# Fitting a Helix to a Greasy, Charged Groove

A binder for this site has to solve two chemical problems at once. The target surface offers oily side chains, which favor contact with other oily or aromatic groups, but it sets them beside acidic and basic residues, which call for partners of opposite charge. A side chain that suits one neighbor may offend the next.

The target is DNA polymerase III subunit psi from Pinibacter, possibly a single domain of it. The binder is a 63-residue miniprotein. Every structure and every binding outcome here is computed from a modelled interface, not measured in a laboratory.

Target sequence: MSFNNVQLPGFLVADLYRRHLVEDYSAIPKIAQPSEPAPIIDKPIQFLGKNLKQFLILACYANEVYLPEAQLEFLGNILKACQLNLGDVAIVNCNSQEVNFSNIGQLQPKYIITFGEESQIHADFRTSAFFEITNKNGINLINAPKLELLNQNTPDGKVLKGRLWNSLKQLLNI

Starting binder: RPPFNNELYYIYTMYRLRYRQLERKAKKASGKEAAFYERQMEELDRLFAEFKAKNPAFFAELQ

Structure prediction before any mutation:
Amino acid sequence: MSFNNVQLPGFLVADLYRRHLVEDYSAIPKIAQPSEPAPIIDKPIQFLGKNLKQFLILACYANEVYLPEAQLEFLGNILKACQLNLGDVAIVNCNSQEVNFSNIGQLQPKYIITFGEESQIHADFRTSAFFEITNKNGINLINAPKLELLNQNTPDGKVLKGRLWNSLKQLLNI
Amino acid sequence: RPPFNNELYYIYTMYRLRYRQLERKAKKASGKEAAFYERQMEELDRLFAEFKAKNPAFFAELQ
């Protein structure tokens, strides 16, 4: 660790000097100060990322902290294509945490994308069809198939990636 | 058990994703370009080794 184990660990110091190394994972987010009143909830939602863009990603995986490594790498590539990084989002594993409209407000989402089969999607976040953008309670939602189906190097996987890309362009106005 | 440290997990994830990215770039490149990415991977390995050495409880729990 460098001089600040909370704010500036060693790899973040390397990223601050990376104009000598090539520009990937470009922004080192500043540590956000809690300036908002705490929401009234019983349990904090655990998530991966910094939620800087209020973009939630919901998936359901048994026996994983958040996502399997291959799917997390794939998602990272999707985010990069959208000019985003892991710091911009909040990845939630819904296997061990129930997430619904009564508790999602603690993350103040503008966007939610779910990855999973229809049975894995909480009723609050279901849309009428995969890849369709739906606004519920001021939040723009997409349901997408499991990451494993999208992360296939097959014609079917390529079709799904194209549909996801089109939906993300529309969702994020890019 | 101590609570799982999501901040260290985020940092760990950033190391892993950067390493995978460099690895793919090195495999696609040749000559001087491949050597450039391989040198960056070596530097990342040094930084990761320091991170791991400073956080033994986290890495024990991660297994």
């Amino acid at each position: 660790m460098s001089f600040n184990n909370v704010q500036l660990p060693g790899f973040l110091v390397a990223d601050l000097y990376r104009r000598h190394l090539v520009e990937d994972y470009s922004a080192i987010p500043k540590i956000a100060q809690p300036s908002e009143p705490a929401p009234i909830i019983d349990k904090p939602i655990q998530f991966l990322g910094k939620n800087l863009k209020q973009f939630l990603i919901l998936a359901c995986y048994a026996n994983e902290v958040y996502l399997p490594e291959a799917q997390l790498e794939f998602l990272g590539n999707i985010l990069k294509a959208c000019q985003l990084n892991l710091g911009d989002v909040a990845i939630v594993n819904c296997n061990s945490q129930e997430v619904n409209f009564s508790n999602i407000g603690q993350l103040q989402p503008k966007y939610i994308i779910t990855f999973g089969e229809e049975s894995q999607i909480h009723a609050d976040f279901r849309t009428s069809a995969f890849f369709e953008i739906t606004n519920k309670n001021g939040i723009n939602l997409i349901n997408a198939p499991k990451l494993e189906l999208l992360n296939q190097n097959t014609p079917d996987g390529k079709v799904l990636k194209g549909r996801l890309w089109n939906s993300l362009k529309q969702l994020l106005n890019i | 058990r101590p609570p799982f440290n999501n901040e260290l997990y985020y940092i760990y994830t950033m190391y892993r994703l950067r390493y995978r990215q460099l690895e793919r770039k090195a495999k696609k490149a040749s000559g001087k370009e491949a050597a450039f990415y391989e040198r960056q991977m070596e530097e990342l390995d040094r930084l990761f080794a320091e991170f791991k050495a400073k956080n033994p409880a986290f890495f024990a729990e991660l297994q």

On the target, Leu48, Val65, Leu72 and Leu86 supply the oily surface, Glu69 and Glu73 the negative charge, and Lys50 a positive charge. The binder meets them mostly with its first helix. Its Tyr9 and Tyr10 lie near target Leu48, its Arg16, Arg20 and Arg24 pair with the two glutamates, and its Phe4, in the loop before the helix, rests against Val65. The starting binder is the first incumbent. Most designs carry several changes, so an outcome belongs to the whole set unless another design separates them.

## The outward face of the first helix

The first design makes four changes: phenylalanine 4 to tyrosine, leucine 17 to phenylalanine, glutamine 21 to methionine and lysine 54 to methionine. In the incumbent, Phe4 rests against target Val65, Leu17 against Glu73 and Leu86, and Gln21 only grazes Lys80. Lys54, on the second helix, has no steady target contact. This combination is predicted to render the binder less potent at binding the target, so the incumbent stays. The pose is different. Tyr4 keeps Val65, Phe17 trades Leu86 for Leu72 and Gly76 while keeping Glu73, Met21 touches nothing steadily, and Met54 gains Gln7 and Pro9. The contacts do not explain the loss, since about as many appear as vanish.

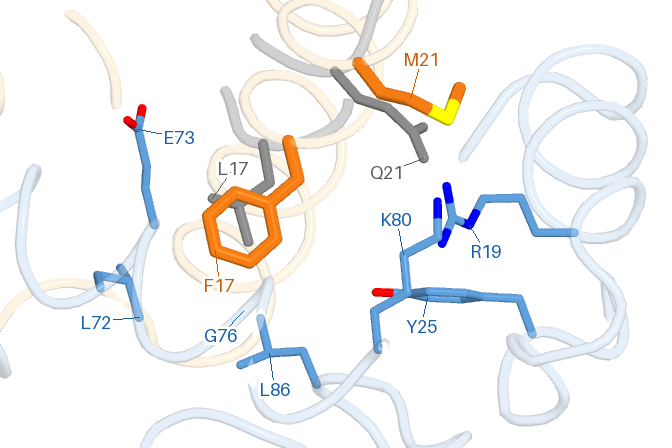
Leucine 17 to phenylalanine and glutamine 21 to methionine, with the old side chains in gray, the new ones in orange and target residues including Leu72, Glu73, Gly76, Lys80 and Leu86 in blue. Throughout, dashed lines are the polar contacts of just the one model drawn; the text goes by what most predictions agree on, which may be fewer bonds.

The next design changes tyrosine 15 to leucine and glutamine 40 to isoleucine. Neither original residue has a steady contact with the target. Set against the incumbent, the double variant is predicted to be a roughly equivalent binder of the target, and the incumbent is kept. After a shift in pose, Leu15 rests against target Leu12 and the binder's Thr13 gains Leu86, while Tyr10 loses its hydrogen bond to the backbone of Gly87. These modest gains and that loss may simply offset one another.

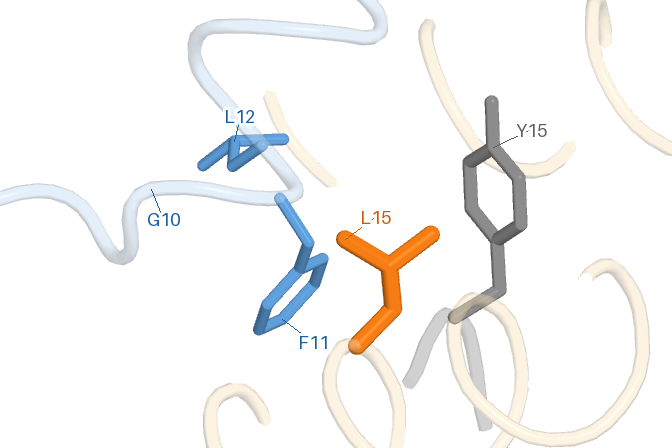
Tyrosine 15 to leucine, near target residues Gly10, Phe11 and Leu12.

Now tyrosine 10 becomes aspartate and glutamine 21 becomes histidine. Tyr10 is in the thick of the interface, against target Leu48, Gly49, Lys50, Leu86 and Gly87, with a hydrogen bond to the backbone of Gly87. Gln21 makes only a slight contact with Lys80. Predicted binding verdict for the pair: much worsened, and the incumbent stands. The model no longer settles on a reliable arrangement, so no new contacts can be read. A likely reason is that aspartate, small and charged, cannot replace a broad aromatic ring between leucines.

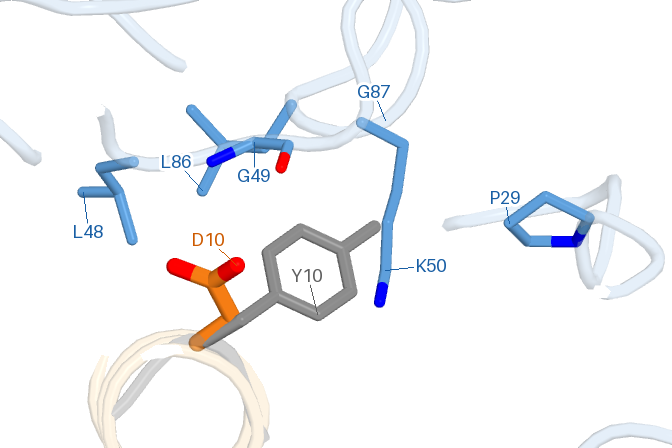
Tyrosine 10 to aspartate, laid onto the earlier design's pose, with target residues Leu48, Gly49, Lys50, Leu86 and Gly87.

## The loop entry and the glutamate pair

Four changes come together next: phenylalanine 4 to isoleucine, glutamate 7 to aspartate, lysine 28 to alanine and glutamate 38 to arginine. Phe4 rests against target Val65 and Glu7 just reaches Lys50; residues 28 and 38 have no steady contact. The set, compared with the incumbent, is predicted to enhance affinity for the target, and it becomes the new incumbent. In a different pose, Ile4 still covers Val65 and Asp7 forms a salt bridge with Lys50. That pairing of opposite charges may contribute, though the four changes cannot be separated.

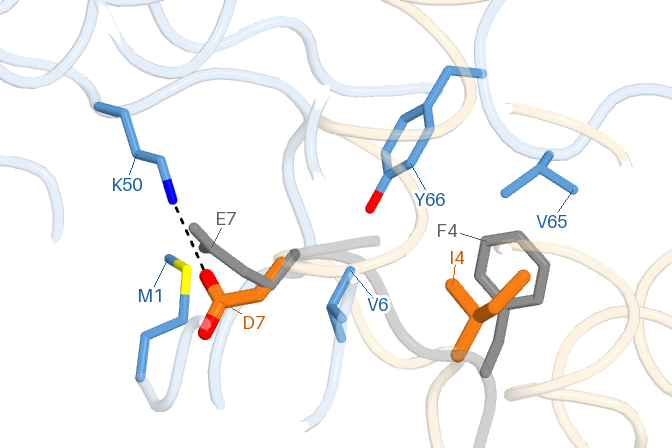
Phenylalanine 4 to isoleucine and glutamate 7 to aspartate, with target residues including Lys50, Val65 and Tyr66.

From this incumbent, a design changes leucine 8 to phenylalanine, arginine 24 to phenylalanine, glutamate 50 to arginine and leucine 62 to valine. Leu8 grazes target Val6, and Arg24 holds a salt bridge with Glu73. Residues 50 and 62 have no steady contact. With these changes introduced, the predicted affinity of the binder for the target falls, and the set is dropped. Phe8 and Arg50 make only slight contacts, with target Leu8 and Phe11 respectively. Phe24 has none, and Arg16 and Arg20 no longer lie against Glu69. Uncharged phenylalanine cannot replace arginine's salt bridge, which may be part of the cost.

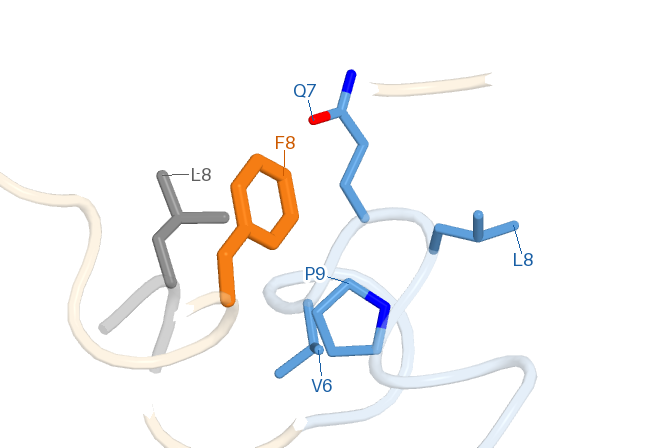
Leucine 8 to phenylalanine, near target residues Val6, Gln7, Leu8 and Pro9.

The next set is tyrosine 9 to lysine, arginine 20 to methionine, arginine 24 to methionine and phenylalanine 51 to tryptophan. Tyr9 covers target Leu48, Val65 and Tyr66. Arg20 lies along Glu69 and Glu73 with a salt bridge to Glu73, which Arg24 also engages. Phe51 makes no steady contact. Together these changes are predicted to render the binder far less potent at binding the target, so the incumbent remains. No trustworthy pose emerges. Replacing two arginines with neutral methionines removes the positive charge facing Glu73, a plausible contributor.

Another design changes isoleucine 11 to arginine, arginine 16 to lysine, glutamate 50 to aspartate and phenylalanine 51 to tyrosine. Ile11 nestles against target Leu8 and Leu12, and Arg16 both lies against Glu69 and forms a salt bridge with it. The other two residues lack steady contacts. The variant, set against the incumbent, is predicted to be a weaker binder of the target and is not carried forward. Arg11 now only brushes target Asp15. Lys16 stays beside Glu69 without the salt bridge, and Arg20 also drops its packing there. Exchanging an oily side chain for a charged one beside two leucines may be part of the problem.

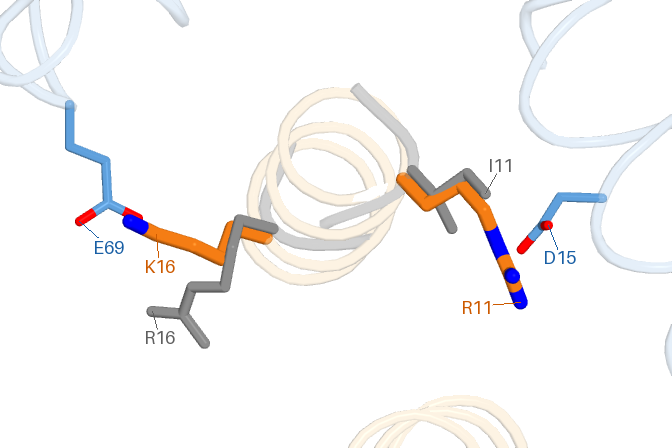
Arginine 16 to lysine and isoleucine 11 to arginine, with the old binder laid onto the new pose and target residues Asp15 and Glu69.

## The middle turns of the helix

Here leucine 17 becomes phenylalanine, glutamine 21 aspartate, arginine 24 lysine and glutamate 50 arginine. Leu17 rests against target Glu73, Arg24 forms its salt bridge with the same residue, and residues 21 and 50 are without steady contacts. Predicted binding verdict for the four: about steady, with the incumbent retained. Phe17 moves onto Leu72, Gly76 and Leu86, and Asp21 forms a salt bridge with Lys80. Lys24, however, only grazes Asn77, Tyr10 leaves Leu48, and Arg20 leaves Glu69. The new charge pair at position 21 may compensate for the one lost at 24.

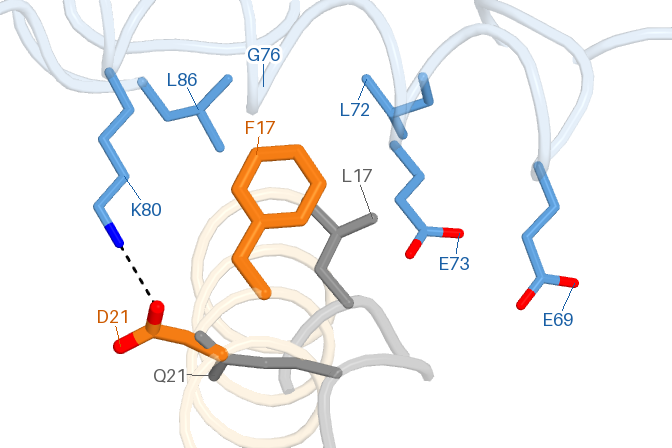
Leucine 17 to phenylalanine and glutamine 21 to aspartate, with target residues including Leu72, Glu73, Gly76, Lys80 and Leu86.

The following design combines leucine 8 to isoleucine, tyrosine 10 to aspartate, arginine 18 to phenylalanine and glutamate 50 to leucine. Tyr10 still spans target Leu48, Gly49, Lys50, Leu86 and Gly87, and Leu8 touches Val6 lightly. Residues 18 and 50 have no steady contact. The combination, compared with the incumbent, is predicted to reduce affinity for the target severely, and the incumbent stays. The pose is unreliable, so contacts cannot be compared. As in the earlier aspartate 10 design, a small charged group is a poor substitute for an aromatic ring in this oily setting.

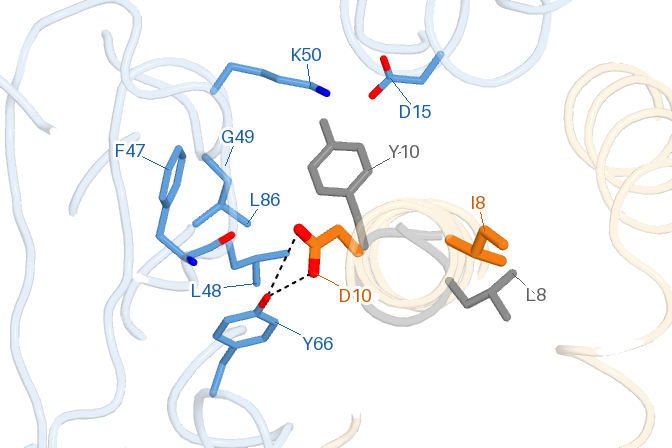
Tyrosine 10 to aspartate and leucine 8 to isoleucine, with target residues including Leu48, Gly49, Lys50 and Leu86.

Next come arginine 18 to tyrosine, arginine 20 to proline, phenylalanine 51 to serine and lysine 54 to histidine. Only Arg20 touches the target steadily, lying along Glu69 and Glu73 with a salt bridge to Glu73. With the four changes introduced, the predicted affinity of the binder for the target falls sharply, and none is kept. The model finds no dependable way to dock the variant. Proline tends to disrupt the middle of a helix and also removes the arginine's charge, so it is a reasonable suspect.

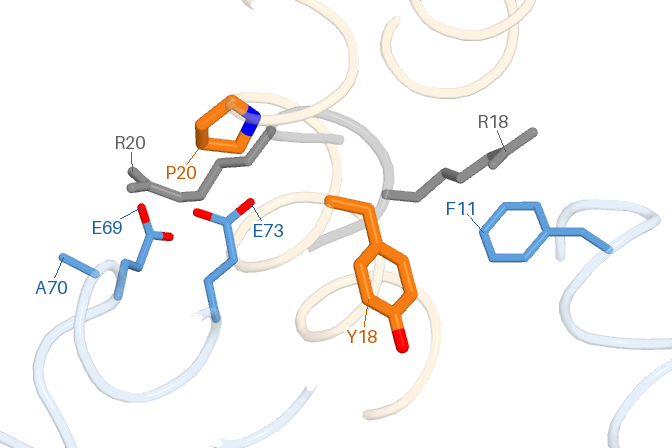
Arginine 18 to tyrosine and arginine 20 to proline, laid onto the earlier design's pose, with target residues Phe11, Glu69, Ala70 and Glu73.

## Smaller side chains at the margins

A lighter design changes glutamine 21 to alanine and leucine 44 to valine. Gln21 has no steady contact, while Leu44, on the second helix, rests against target Phe11. The pair is predicted to render the binder more potent at binding the target, and it becomes the new incumbent. The pose shifts, yet neither Ala21 nor Val44 has a steady target contact, and Arg20 no longer lies against Glu69. The contacts therefore do not explain the gain.

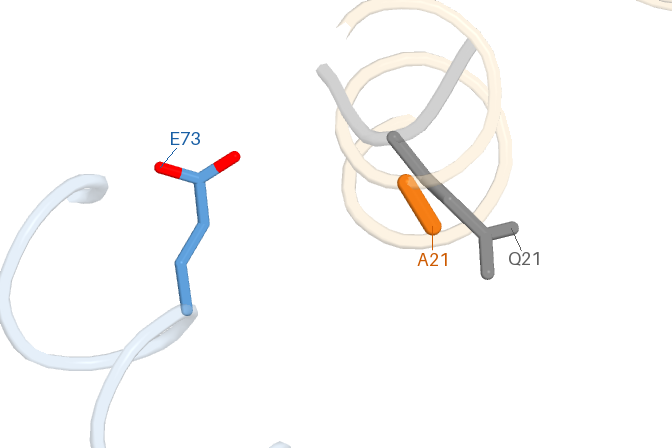
Glutamine 21 to alanine, near target residue Glu73.

Building on that design, the next changes asparagine 6 to serine, methionine 14 to leucine, phenylalanine 36 to arginine and glutamate 50 to alanine. Asn6 hydrogen-bonds with target Gln46 and Tyr66, and Met14 rests against Leu86. Residues 36 and 50 have no steady contact. The variant, set against the incumbent, is predicted to be a stronger binder of the target, and all four changes are carried forward. Ser6 touches Gln46, Phe47 and Tyr66 only lightly, Leu14 just reaches Leu86, and Tyr9 leaves Leu48. Visible contacts shrink, so the cause remains unclear.

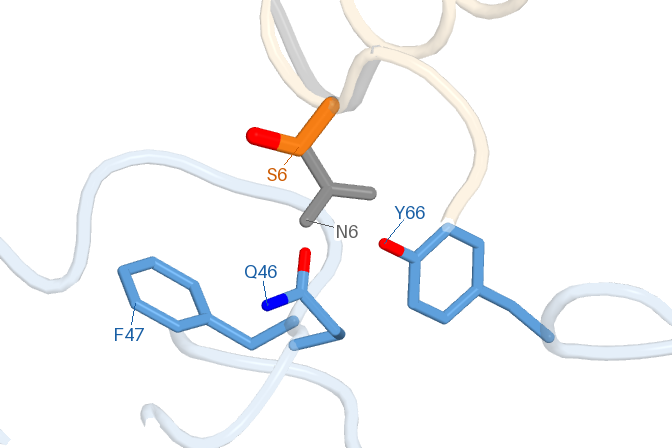
Asparagine 6 to serine, with the old binder laid onto the new pose and target residues Gln46, Phe47 and Tyr66.

## Charge pairs and the tyrosine patch

From the new incumbent, aspartate 7 changes to glutamate, arginine 16 to tyrosine, arginine 20 to lysine and glutamine 40 to glutamate. Asp7 forms a salt bridge with target Lys50. Arg16 and Arg20 both form one with Glu69, and Arg20 also lies against Glu73. Gln40 has no steady contact. Predicted binding verdict for the set: much worsened, leaving the incumbent in place. No pose is reliable enough to interpret. Tyrosine at 16 carries no positive charge for Glu69, which may contribute.

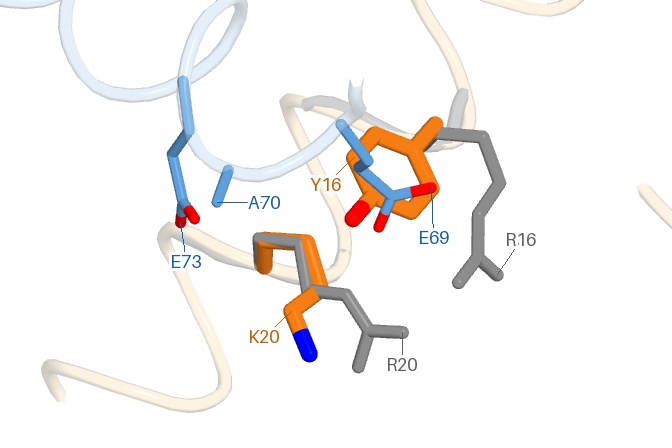
Arginine 16 to tyrosine and arginine 20 to lysine, laid onto the earlier design's pose, with target residues Glu69, Ala70 and Glu73.

Attention returns to the tyrosines with tyrosine 9 to glutamate, tyrosine 10 to tryptophan, leucine 14 to isoleucine and alanine 21 to leucine. Tyr9 rests against target Val65 and Tyr66, and Tyr10 against Leu48, Gly49, Lys50, Leu86 and Gly87. Leu14 and Ala21 make slight contacts with Leu86 and Glu73. The set, compared with the incumbent, is predicted to reduce affinity for the target severely, and it is set aside. The interface cannot be placed with confidence. Glutamate at 9 would bring a negative charge to a largely oily and aromatic patch, one possible reason.

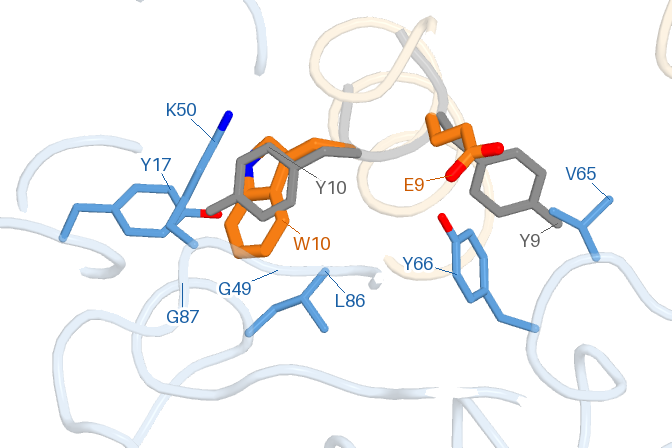
Tyrosine 10 to tryptophan and tyrosine 9 to glutamate, laid onto the earlier design's pose, with target residues including Gly49, Lys50, Val65, Tyr66 and Leu86.

A gentler pair is threonine 13 to serine and serine 30 to glycine. Thr13 lies against target Leu48, Leu72 and Leu86, while Ser30, in a loop, has no steady contact. With both introduced, the predicted affinity of the binder for the target holds about steady, and the incumbent is kept. Ser13 retains only Leu48, and Arg16 loses its packing against Glu69, but Tyr9 regains Leu48. Serine lacks threonine's methyl group, which fits the thinner contact, and the regained tyrosine contact may make up for it.

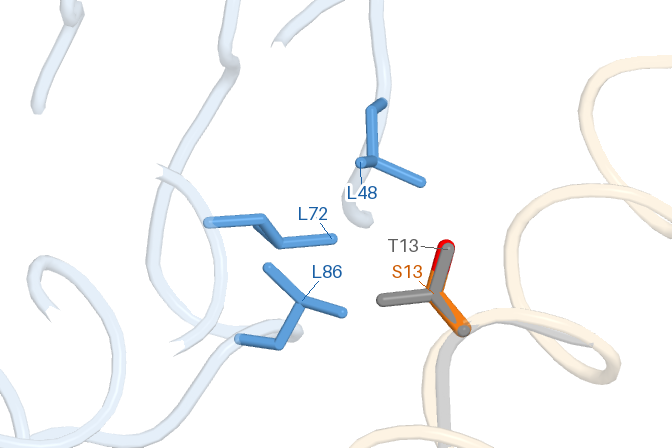
Threonine 13 to serine, with the old binder laid onto the new pose and target residues Leu48, Leu72 and Leu86.

The next design changes isoleucine 4 to tryptophan and arginine 20 to lysine. Ile4 covers target Val65. Arg20 forms a salt bridge with Glu69 and lies against Glu73. The two changes are predicted to render the binder far less potent at binding the target, so the incumbent remains. This time the pose can be read, though it shifts: Trp4 still covers Val65, and Lys20 lies against both glutamates but without the salt bridge, while Arg16 loses its packing on Glu69. The weakened charge pairing may matter, but it hardly seems enough to account for so large a drop.

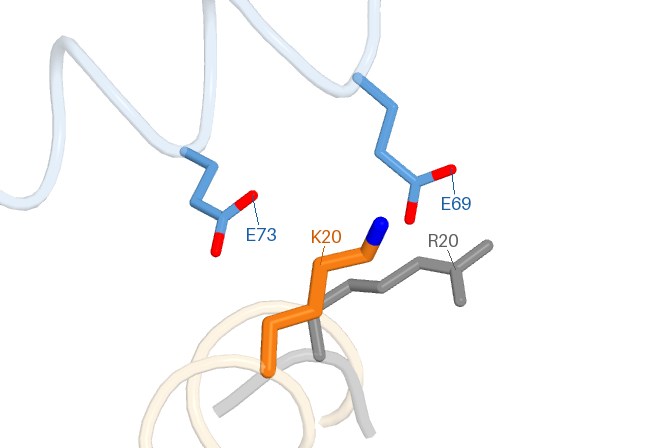
Arginine 20 to lysine, beside target residues Glu69 and Glu73.

## From lysine 50 to leucine 86

Another set joins serine 6 to alanine, aspartate 7 to glycine, tyrosine 10 to isoleucine and glutamate 43 to phenylalanine. Ser6 has light contacts with target Gln46, Phe47 and Tyr66, Asp7 holds its salt bridge with Lys50, and Tyr10 covers the stretch from Leu48 to Lys50 together with Leu86 and Gly87. Glu43 has no steady contact. Set against the incumbent, this variant is predicted to be a far weaker binder of the target and is discarded. Its pose is too uncertain to analyze. Glycine has no side chain with which to pair with Lys50, a likely part of the loss.

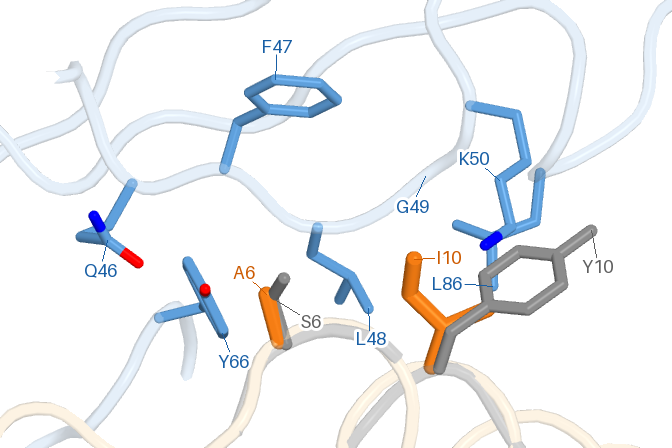
Tyrosine 10 to isoleucine and serine 6 to alanine, laid onto the earlier design's pose, with target residues including Gln46, Leu48, Lys50 and Leu86.

Then arginine 16 changes to methionine, leucine 17 to tyrosine, arginine 20 to lysine and phenylalanine 51 to tyrosine. Arg16 and Arg20 form salt bridges with target Glu69, Leu17 rests against Leu72 and Glu73, and Phe51 has no steady contact. Predicted binding verdict for the four: much worsened, with the incumbent unchanged. Again, no arrangement is secure enough to show replacement contacts. Methionine cannot offer Glu69 the positive charge that arginine does, which may be one factor.

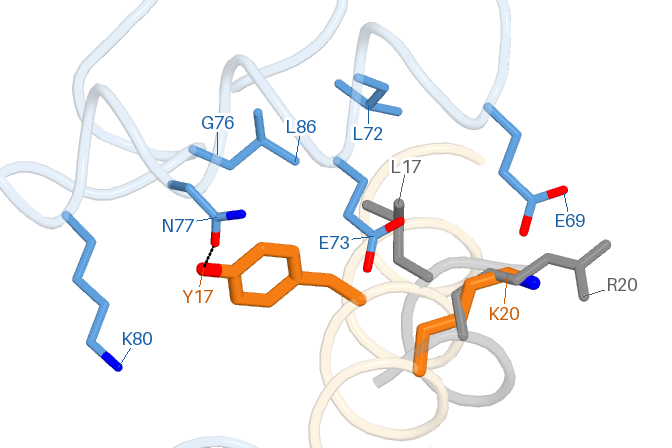
Leucine 17 to tyrosine and arginine 20 to lysine, with target residues including Glu69, Leu72, Glu73 and Leu86.

One more design changes leucine 14 to arginine, leucine 17 to glutamine, leucine 47 to valine and leucine 62 to asparagine. Leu14 lightly touches target Leu86, Leu17 rests against Leu72 and Glu73, and Leu62 grazes Val65. Leu47 has no steady contact. These changes, compared with the incumbent, are predicted to reduce affinity for the target severely, and the incumbent survives. The pose is not dependable. Placing polar or charged groups where leucines meet oily target residues probably costs favorable contact.

## The assembled interface

The overall best is the design that introduced serine 6, leucine 14, arginine 36 and alanine 50 on top of the earlier accepted changes. It is predicted to bind far better than the starting binder, and its modelled interface is confident.

Final binder: RPPINSDLYYIYTLYRLRYRALERKAKAASGKEAARYRRQMEEVDRLFAAFKAKNPAFFAELQ

Binder Pro3 rests against target Gln46, Ile4 against Val65, and Tyr9 against Val65 and Tyr66. Asp7 pairs with Lys50. Tyr10 covers Leu48, Gly49, Lys50, Leu86 and Gly87, with Thr13 and Leu17 extending the contact to Leu72. Arg16 and Arg20 form salt bridges with Glu69, and Arg24 forms one with Glu73.

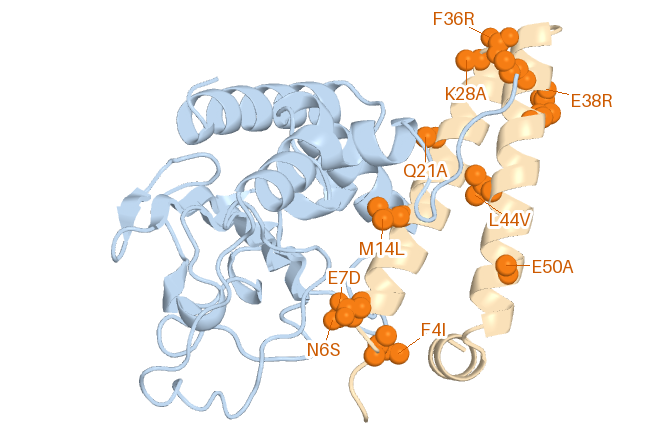
The whole final complex, with the target in pale blue, the binder in pale orange and the side chains that differ from the start as orange spheres.

## What this target wants from a binder

The predictions favor a first helix that alternates aromatic or oily contacts with well-placed charge. Position 10 favors tyrosine: every design replacing it, with aspartate, isoleucine or tryptophan, is predicted to be far worse, though always alongside other changes. Position 9 also appears to want its tyrosine beside Val65 and Tyr66, since the sets bringing in lysine or glutamate fare badly.

Positions 16 and 20 favor arginine opposite Glu69 and Glu73. Lysine keeps the charge but loses the modelled salt bridge wherever the pose can be read, and neutral replacements appear only in losing sets. Arginine 24 is useful but perhaps more negotiable, because lysine is tolerated in one set that also gains a charge pair with Lys80. Aspartate at 7 suits Lys50, while the sets with glutamate or glycine in its place lose ground.

For the oily contacts, isoleucine at 4 and leucine at 14 belong to favored designs. At 17, leucine is the safer choice: phenylalanine gives mixed results, and tyrosine and glutamine occur only in poor sets. Serine at 13 is predicted to serve about as well as threonine.

What to avoid, then, is charge in the tyrosine patch, loss of positive charge facing the glutamates, and proline within the helix. At the margins, alanine at 21 and serine at 6 accompany predicted gains that the contacts do not explain, a reminder that counting touches is not the same as predicting affinity.